# Minibinder design against an Enterobacterales DUF2511 domain-containing protein

Target sequence: MKKLILLALTLSFCGTALAKENSEAVFKRDFSDEWPLSFDRAVLTCVPGNGVFVINPMSEIKYPINGIAQGLAKSGRVKAGDLNSVWLDDPDYPGTKKSIGVLLDKGLELCD

Starting binder: SLSEKILEFLFDYVRKRKKISFEDALEEFSEIFGVKADEEIQILFKKLLLLVLVLAKEPDDMKPAEEVAKKIEEKIKEQ

Backbone model:
Amino acid sequence: MKKLILLALTLSFCGTALAKENSEAVFKRDFSDEWPLSFDRAVLTCVPGNGVFVINPMSEIKYPINGIAQGLAKSGRVKAGDLNSVWLDDPDYPGTKKSIGVLLDKGLELCD
Amino acid sequence: SLSEKILEFLFDYVRKRKKISFEDALEEFSEIFGVKADEEIQILFKKLLLLVLVLAKEPDDMKPAEEVAKKIEEKIKEQ
Repeated sequence: MKKLILLALTLSFCGTALAKENSEAVFKRDFSDEWPLSFDRAVLTCVPGNGVFVINPMSEIKYPINGIAQGLAKSGRVKAGDLNSVWLDDPDYPGTKKSIGVLLDKGLELCD
Repeated sequence: SLSEKILEFLFDYVRKRKKISFEDALEEFSEIFGVKADEEIQILFKKLLLLVLVLAKEPDDMKPAEEVAKKIEEKIKEQ
């Protein structure tokens, strides 16, 4: 009885230790006017711990789009660019940026 | 070359899937080609995966596809 419970707990820990980096390409053409970046094709990735980045495949620069990813970048664990440099202004509301939420929602779907 | 084997594998692997796990793709490549991926191979694999993710999903736009293909050739030469 106790040995079986310990084995089951060990297997559960091994299962949770298999979190993976998952990626998907995304394209401006699929988002119409909601696309918020200055480049037309990107790779979304979710790293273990649920940090979400968007990557320009031509420059290889990763941009953090949630707080966890920003923490990884700030700590130096992930080399990252400045999202504001590629984040488009909202023409309907001067002084604001287009919503990043459409990319964040899709990026979070990649997380284990 | 190793880069050519990685590219051929990745094009087939990515075209069959919407979401790509880096770890799963690398493991399958390693098993098929009998390779233990050291850090240098993993870095190359990840860089090529990034470009193939885009190129494999952009079949109808010749100019952007050519740009990505040129970038892949540059990565191969940087080895």

All structures here are predicted, and every effect on binding is computed from them rather than measured.

## Trial 1: E67D

Following E67D, the binder is predicted to bind about as strongly as the starting design, which remains the running best. The shorter acid, in helix 4, keeps the salt bridge to target R41 and also rests against target M58. Either side-chain length appears able to serve that arginine.

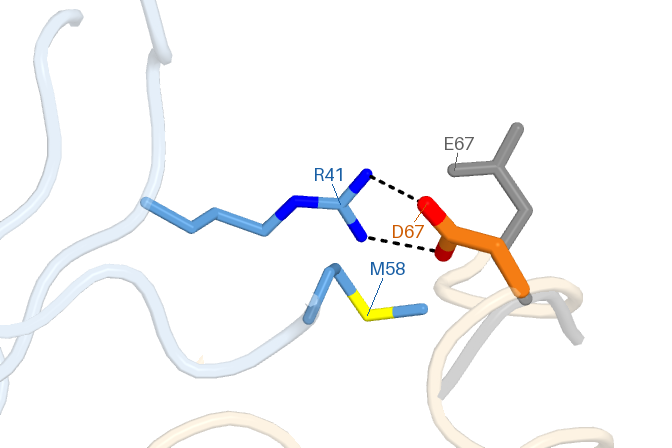
E67D near target R41 and M58, with the old side chain gray, the new one orange and target residues blue. Here and below, any dashes link polar atoms that lie close in one sampled model; the discussion ignores those that don't recur across predictions.

## Trial 2: K71L

The binder with K71L is predicted to outbind the running best and replaces it. In helix 4, K71 lies against target M58 and hydrogen bonds to its backbone, whereas leucine makes no lasting contact.

The benefit may therefore come from a shift in how the binder sits. Binder E58 gains a salt bridge to target R29, binder K19 gains a hydrogen bond to the backbone of target L110, and binder K18 is no longer near the like charge of target K106. Binder F22 loses its backbone bond to target E21.

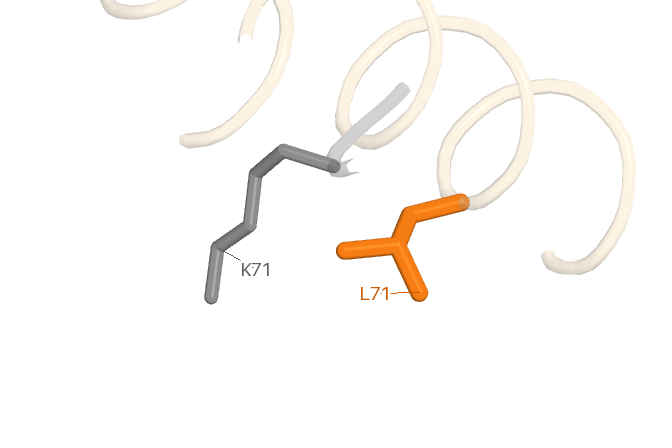
K71L, with the old binder laid onto the new pose and no target residue close enough to draw.

## Trial 3: V52Y, K57F, D60E

With V52Y, K57F and D60E, modelled binding drops sharply, and the mutations are discarded. In the running best, helix 3 residue V52 stays off the target, K57 lies against target F27 and bonds to R29 through its backbone, and loop residue D60 pairs with target R41. The variant cannot be placed reliably, so contacts cannot show which change is responsible.

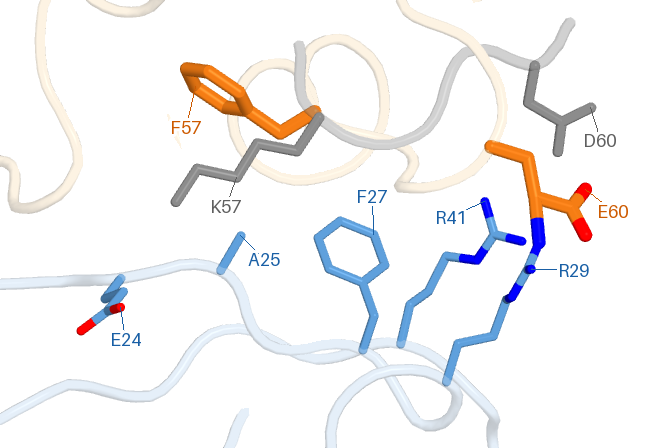
K57F and D60E, with target E24, A25, F27, R29 and R41.

## Trial 4: I20G, L55N, M62N

Following I20G, L55N and M62N, predicted binding is weaker, so the running best stands. Loop position 20 keeps its backbone hydrogen bond to target S23. N55, in helix 3, adds a hydrogen bond to target R41, and position 62, in helix 4, stays out of contact. Binder K19 loses its bond to target L110. Removing three hydrophobic side chains may loosen the binder's own fold, at a cost the new bond does not repay.

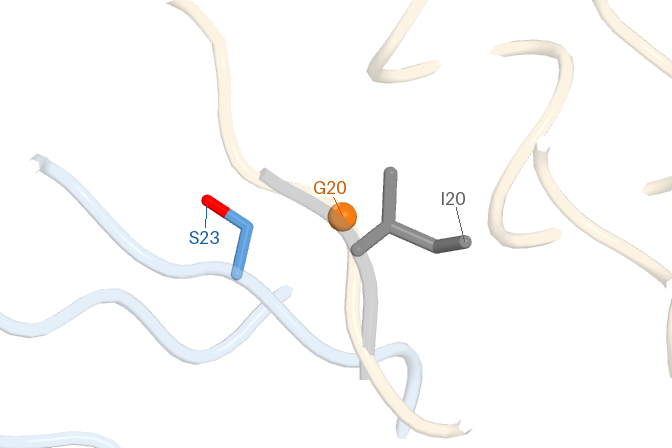
I20G beside target S23.

## Trial 5: K19Y, F22V, L53Y

The binder with K19Y, F22V and L53Y underperforms the running best in the prediction and is set aside. Y19 still touches target L110 but lacks the lysine's hydrogen bond, and V22, in helix 2, loses a faint contact with target E21. In helix 3, L53 touches only target V43, while tyrosine also reaches E24 and A25 and bonds to the backbone of S23 and A25. Binder L50, however, loses target I55. A wider footprint at one position does not ensure a better design.

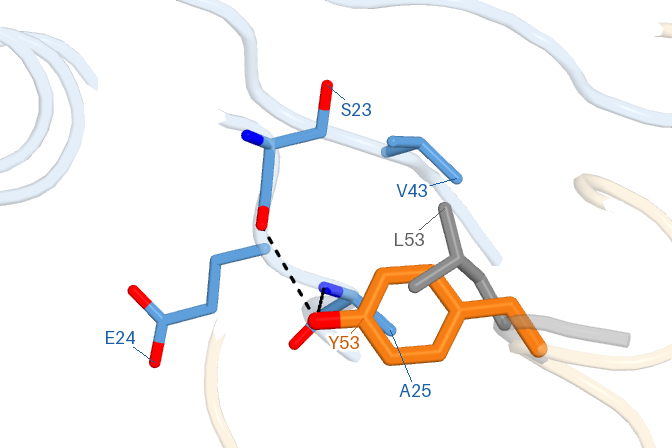
L53Y with target S23, E24, A25 and V43.

## Trial 6: K19D, K46I, L50P

With K19D, K46I and L50P, computed binding falls steeply, and none is kept. D19 loses target N22 and the hydrogen bond to L110. In helix 3, I46 removes a positive charge near target K62 and touches target L4. Binder L50 covers target V43, I55, P57 and E60, but proline retains only P57. Proline also tends to break helices, making it a likely, though not isolated, cause.

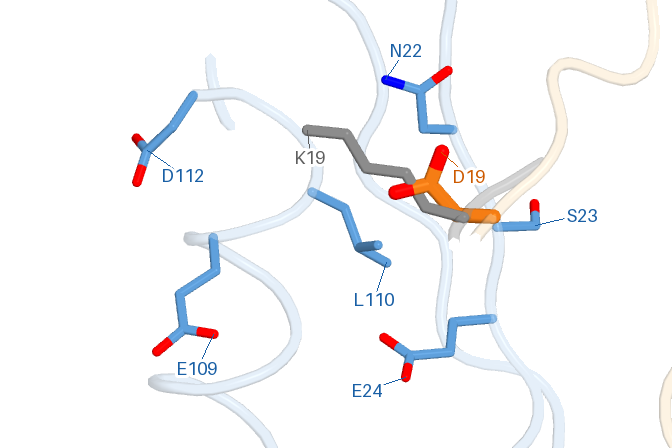
K19D with target N22, S23, E24, E109, L110 and D112.

## Trial 7: D24Q, L50W, V54Q

Following D24Q, L50W and V54Q, the binder is predicted to bind far more weakly, and the running best is unchanged. Q24, in helix 2, lacks the charge for the salt bridge to target K20. Binder L50 and V54, which sit on the largely hydrophobic patch around target F27, V43, I55 and P57, become bulky and polar respectively. Any of these could be harmful, and no dependable complex emerges to separate them.

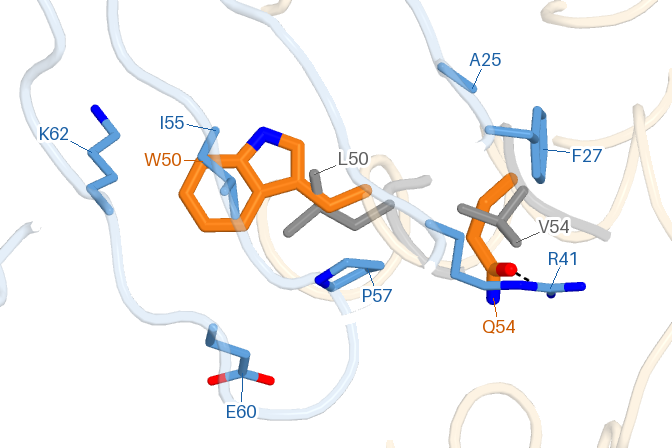
V54Q and L50W, with target A25, F27, R41, I55, P57, E60 and K62.

## Trial 8: D24E

The binder with D24E roughly matches the running best in predicted binding and is not adopted. Glutamate lies against target K20 and forms the same salt bridge as aspartate. A long, flexible lysine can plausibly meet either acid.

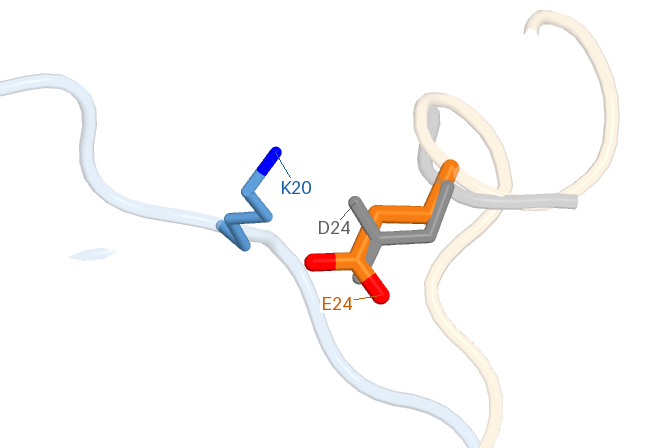
Binder D24E beside target K20.

## Trial 9: V54L

With V54L alone, modelled binding drops heavily, so valine stays. Leucine keeps valine's contacts with target F27, R41 and P57 and adds A25 and V43. Meanwhile binder L50 loses target P57, binder K57 loses its bond to target R29, and binder K19 loses its bond to target L110. Gains around target K20 and E21 do not compensate. The larger side chain probably wedges helix 3 out of position, suggesting little spare room here.

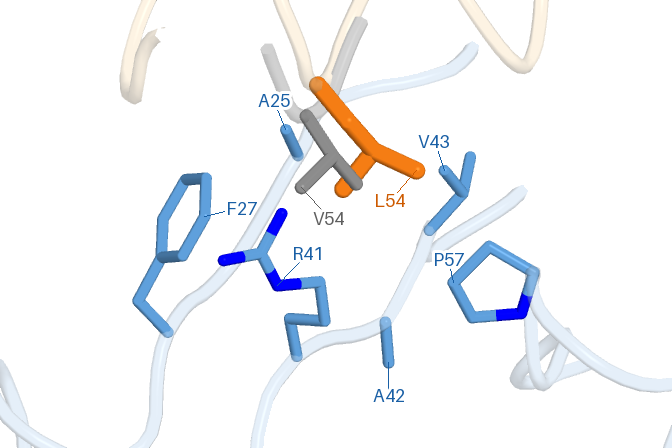
V54L with target A25, F27, R41, A42, V43 and P57.

## Trial 10: K46Y, L53M, K63S

Following K46Y, L53M and K63S, the binder is predicted to bind more strongly and becomes the running best. Y46 removes the like charge near target K62 and only grazes that residue and I55. Flexible M53 keeps leucine's contact with target V43 and extends along the strand to S23 and E24. Position 63, in helix 4, has no lasting contact either way. Reduced repulsion and broader packing are both plausible explanations.

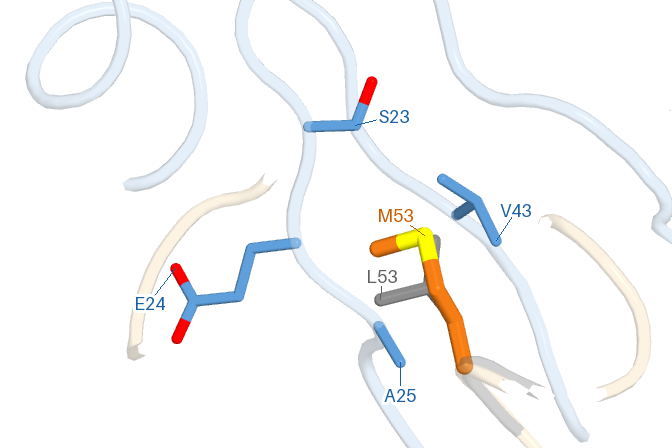
L53M with target S23, E24, A25 and V43.

## Trial 11: Y46R, K47P, L51Y

The binder with Y46R, K47P and L51Y is predicted to fall far short of the running best and is dropped. R46 forms a salt bridge to target E21 but restores positive charge beside K62. P47 loses the lysine's hydrogen bond to the backbone of target M58 and may distort helix 3. Y51 leans on target M58, which leucine only brushes. Farther along, binder E58 loses its salt bridge to target R41, hinting that the disturbance spreads.

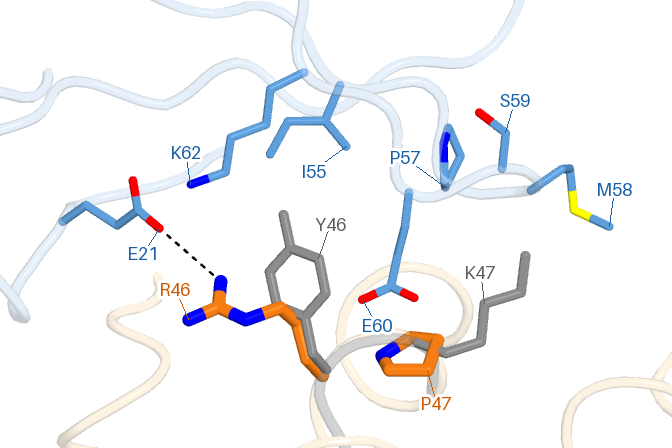
Y46R and K47P, with target E21, I55, P57, M58, S59, E60 and K62.

## Trial 12: I20V

With I20V, computed binding holds steady, and the running best is retained. The hydrogen bond to target S23 uses the backbone, so trimming a methyl group leaves it intact. Binder Y46 settles more firmly against target K62, with no evident benefit.

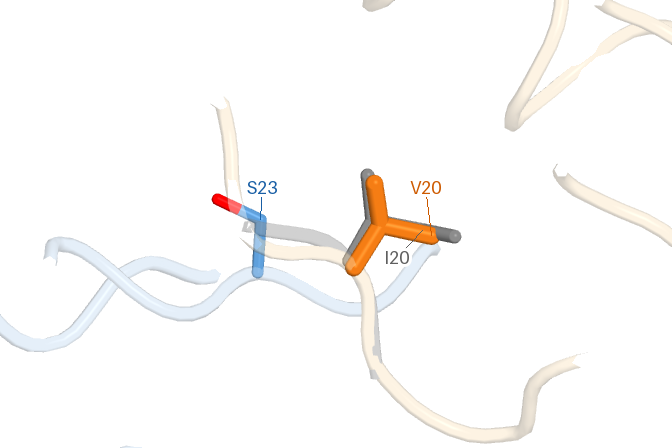
I20V beside target S23.

## Trial 13: I20V, I43K, K47R

Following I20V, I43K and K47R, predicted binding is stronger, and all three are carried forward. V20 keeps the backbone bond to target S23. In helix 3, K43 comes just within reach of target E60, while R47 trades the lysine's hydrogen bond for light contact with target M58 and E60. Binder Y46 now lies against target E21 and K62, hydrogen bonding to both.

Since I20V alone is neutral, the helix mutations are the likelier source. Extra positive charge near target E60 or the better-seated tyrosine may help, though the new side chains' own contacts explain little.

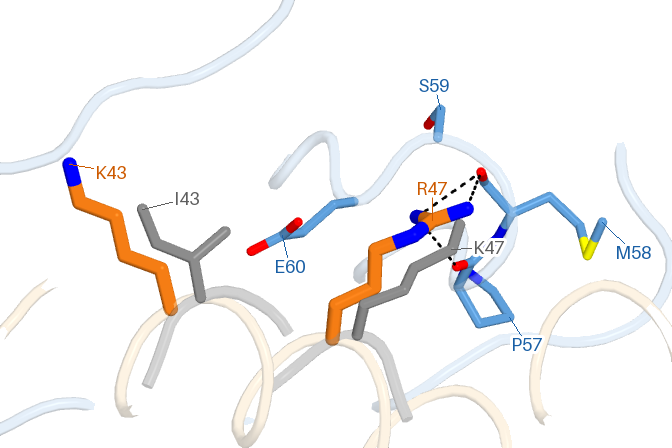
K47R and I43K, with target P57, M58, S59 and E60.

## Trial 14: K19L, D24T, Y46H

The binder with K19L, D24T and Y46H is predicted to underperform the running best by a wide margin and is not kept. L19 moves from target L110 to target E24. T24 reduces the salt bridge with target K20 to a hydrogen bond. The shorter H46 loses tyrosine's bonds to target E21 and K62, and binder F22 loses its backbone bond to E21. Together these changes appear to loosen the hold around target K20 and E21.

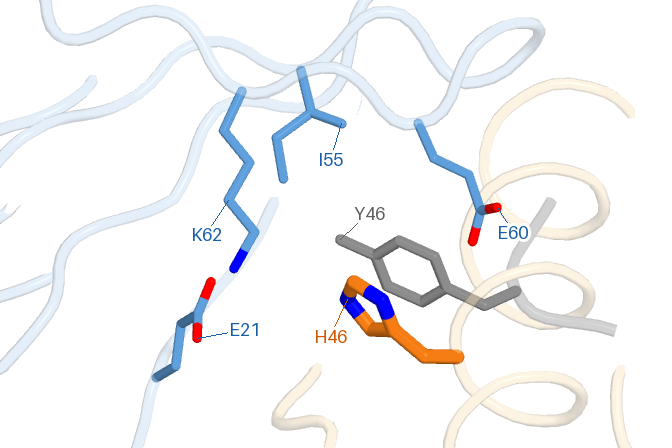
Y46H with target E21, I55, E60 and K62.

## Trial 15: K43N, M53T, E58D

With K43N, M53T and E58D, modelled binding drops, leaving the running best in place. N43 gives up the charge and faint contact near target E60, although binder R47 now pairs with that acid. T53 touches target E24 and A25 but loses S23 and V43. Loop residue D58 preserves glutamate's salt bridges to target R29 and R41. The lost hydrophobic contact with V43 is a plausible cost, as is threonine's poorer fit in a helix.

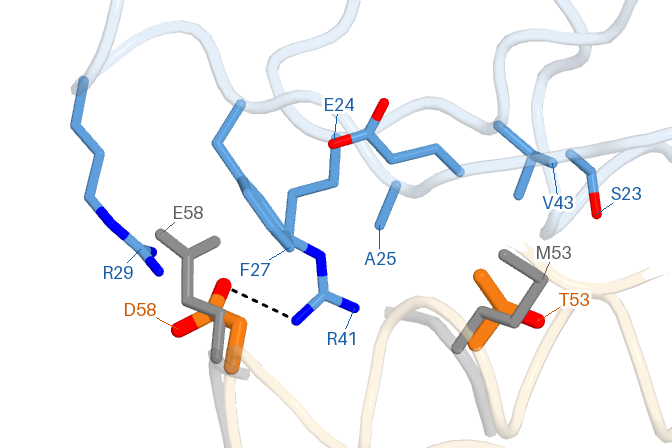
E58D and M53T, with target S23, E24, A25, F27, R29, R41 and V43.

## Trial 16: V20I

Following V20I, the binder is expected to bind about as strongly as before, and valine is retained. The backbone bond to target S23 persists, while binder K19 regains target N22 and binder R47 pairs with target E60. This reversal supports crediting I43K, K47R or both for the gain in trial 13.

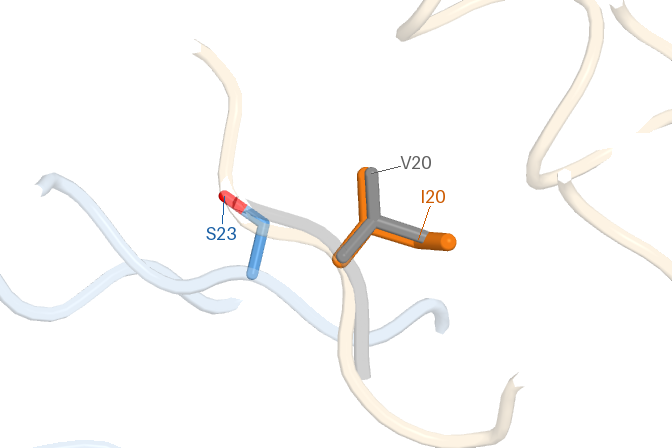
V20I beside target S23.

## Trial 17: E58D

The binder with E58D is predicted to match the running best, which keeps its glutamate. Aspartate makes the same contacts with target F27, R29 and R41, including both salt bridges. The loss in trial 15 therefore probably comes from K43N, M53T or both.

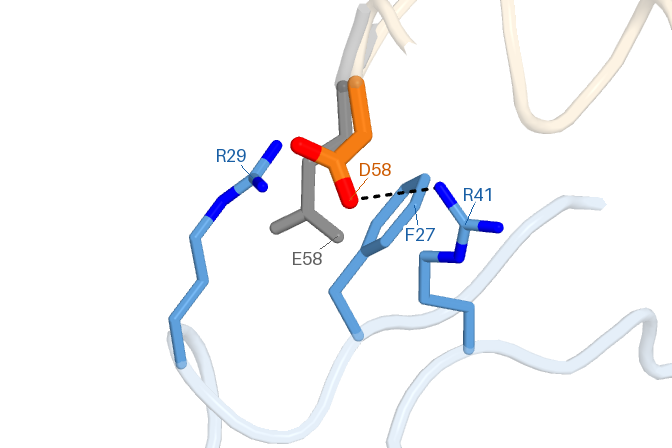
E58D with target F27, R29 and R41.

## What the predictions favor

The best design overall comes from trial 13 and carries I20V, I43K, K46Y, K47R, L53M, K63S and K71L. Its interface is confidently modelled, and its predicted binding is far stronger than the starting design's.

Final binder: SLSEKILEFLFDYVRKRKKVSFEDALEEFSEIFGVKADEEIQKLFYRLLLLVMVLAKEPDDMSPAEEVAKLIEEKIKEQ

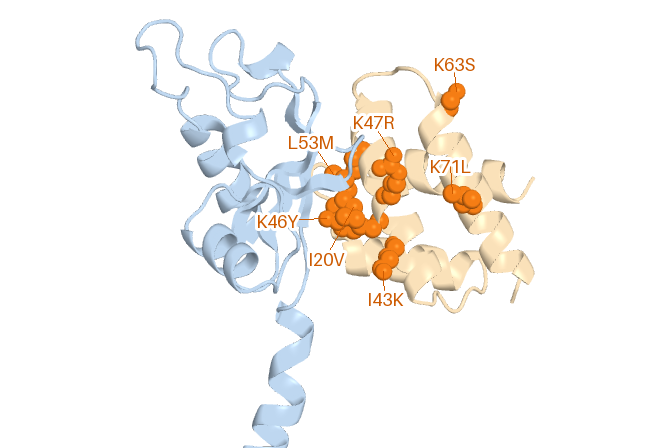
The final complex, with the target pale blue, the binder pale orange and side chains that differ from the start as orange spheres.

The predictions favor a closely fitted hydrophobic face on helix 3, with L50, M53 and a small V54 covering target F27, V43, I55 and P57. Around it, they favor acids at binder 58 and 60 for target R29 and R41, and at binder 24 for target K20. Aspartate and glutamate both suit 24 and 58. Binder 20 pairs with target S23 through its backbone and accepts valine or isoleucine. Tyrosine at 46, spanning target E21 and K62, and basic residues at 43 and 47, near target E60, are supported only as parts of combined changes.

The clearest thing to avoid is extra bulk at 54. Prolines in helix 3 and replacements of binder K19 also appear only in designs predicted to bind more weakly, though always alongside other mutations. Added contacts are a poor guide by themselves: V54L gains them and fares far worse, while K71L gives up its own and improves the prediction.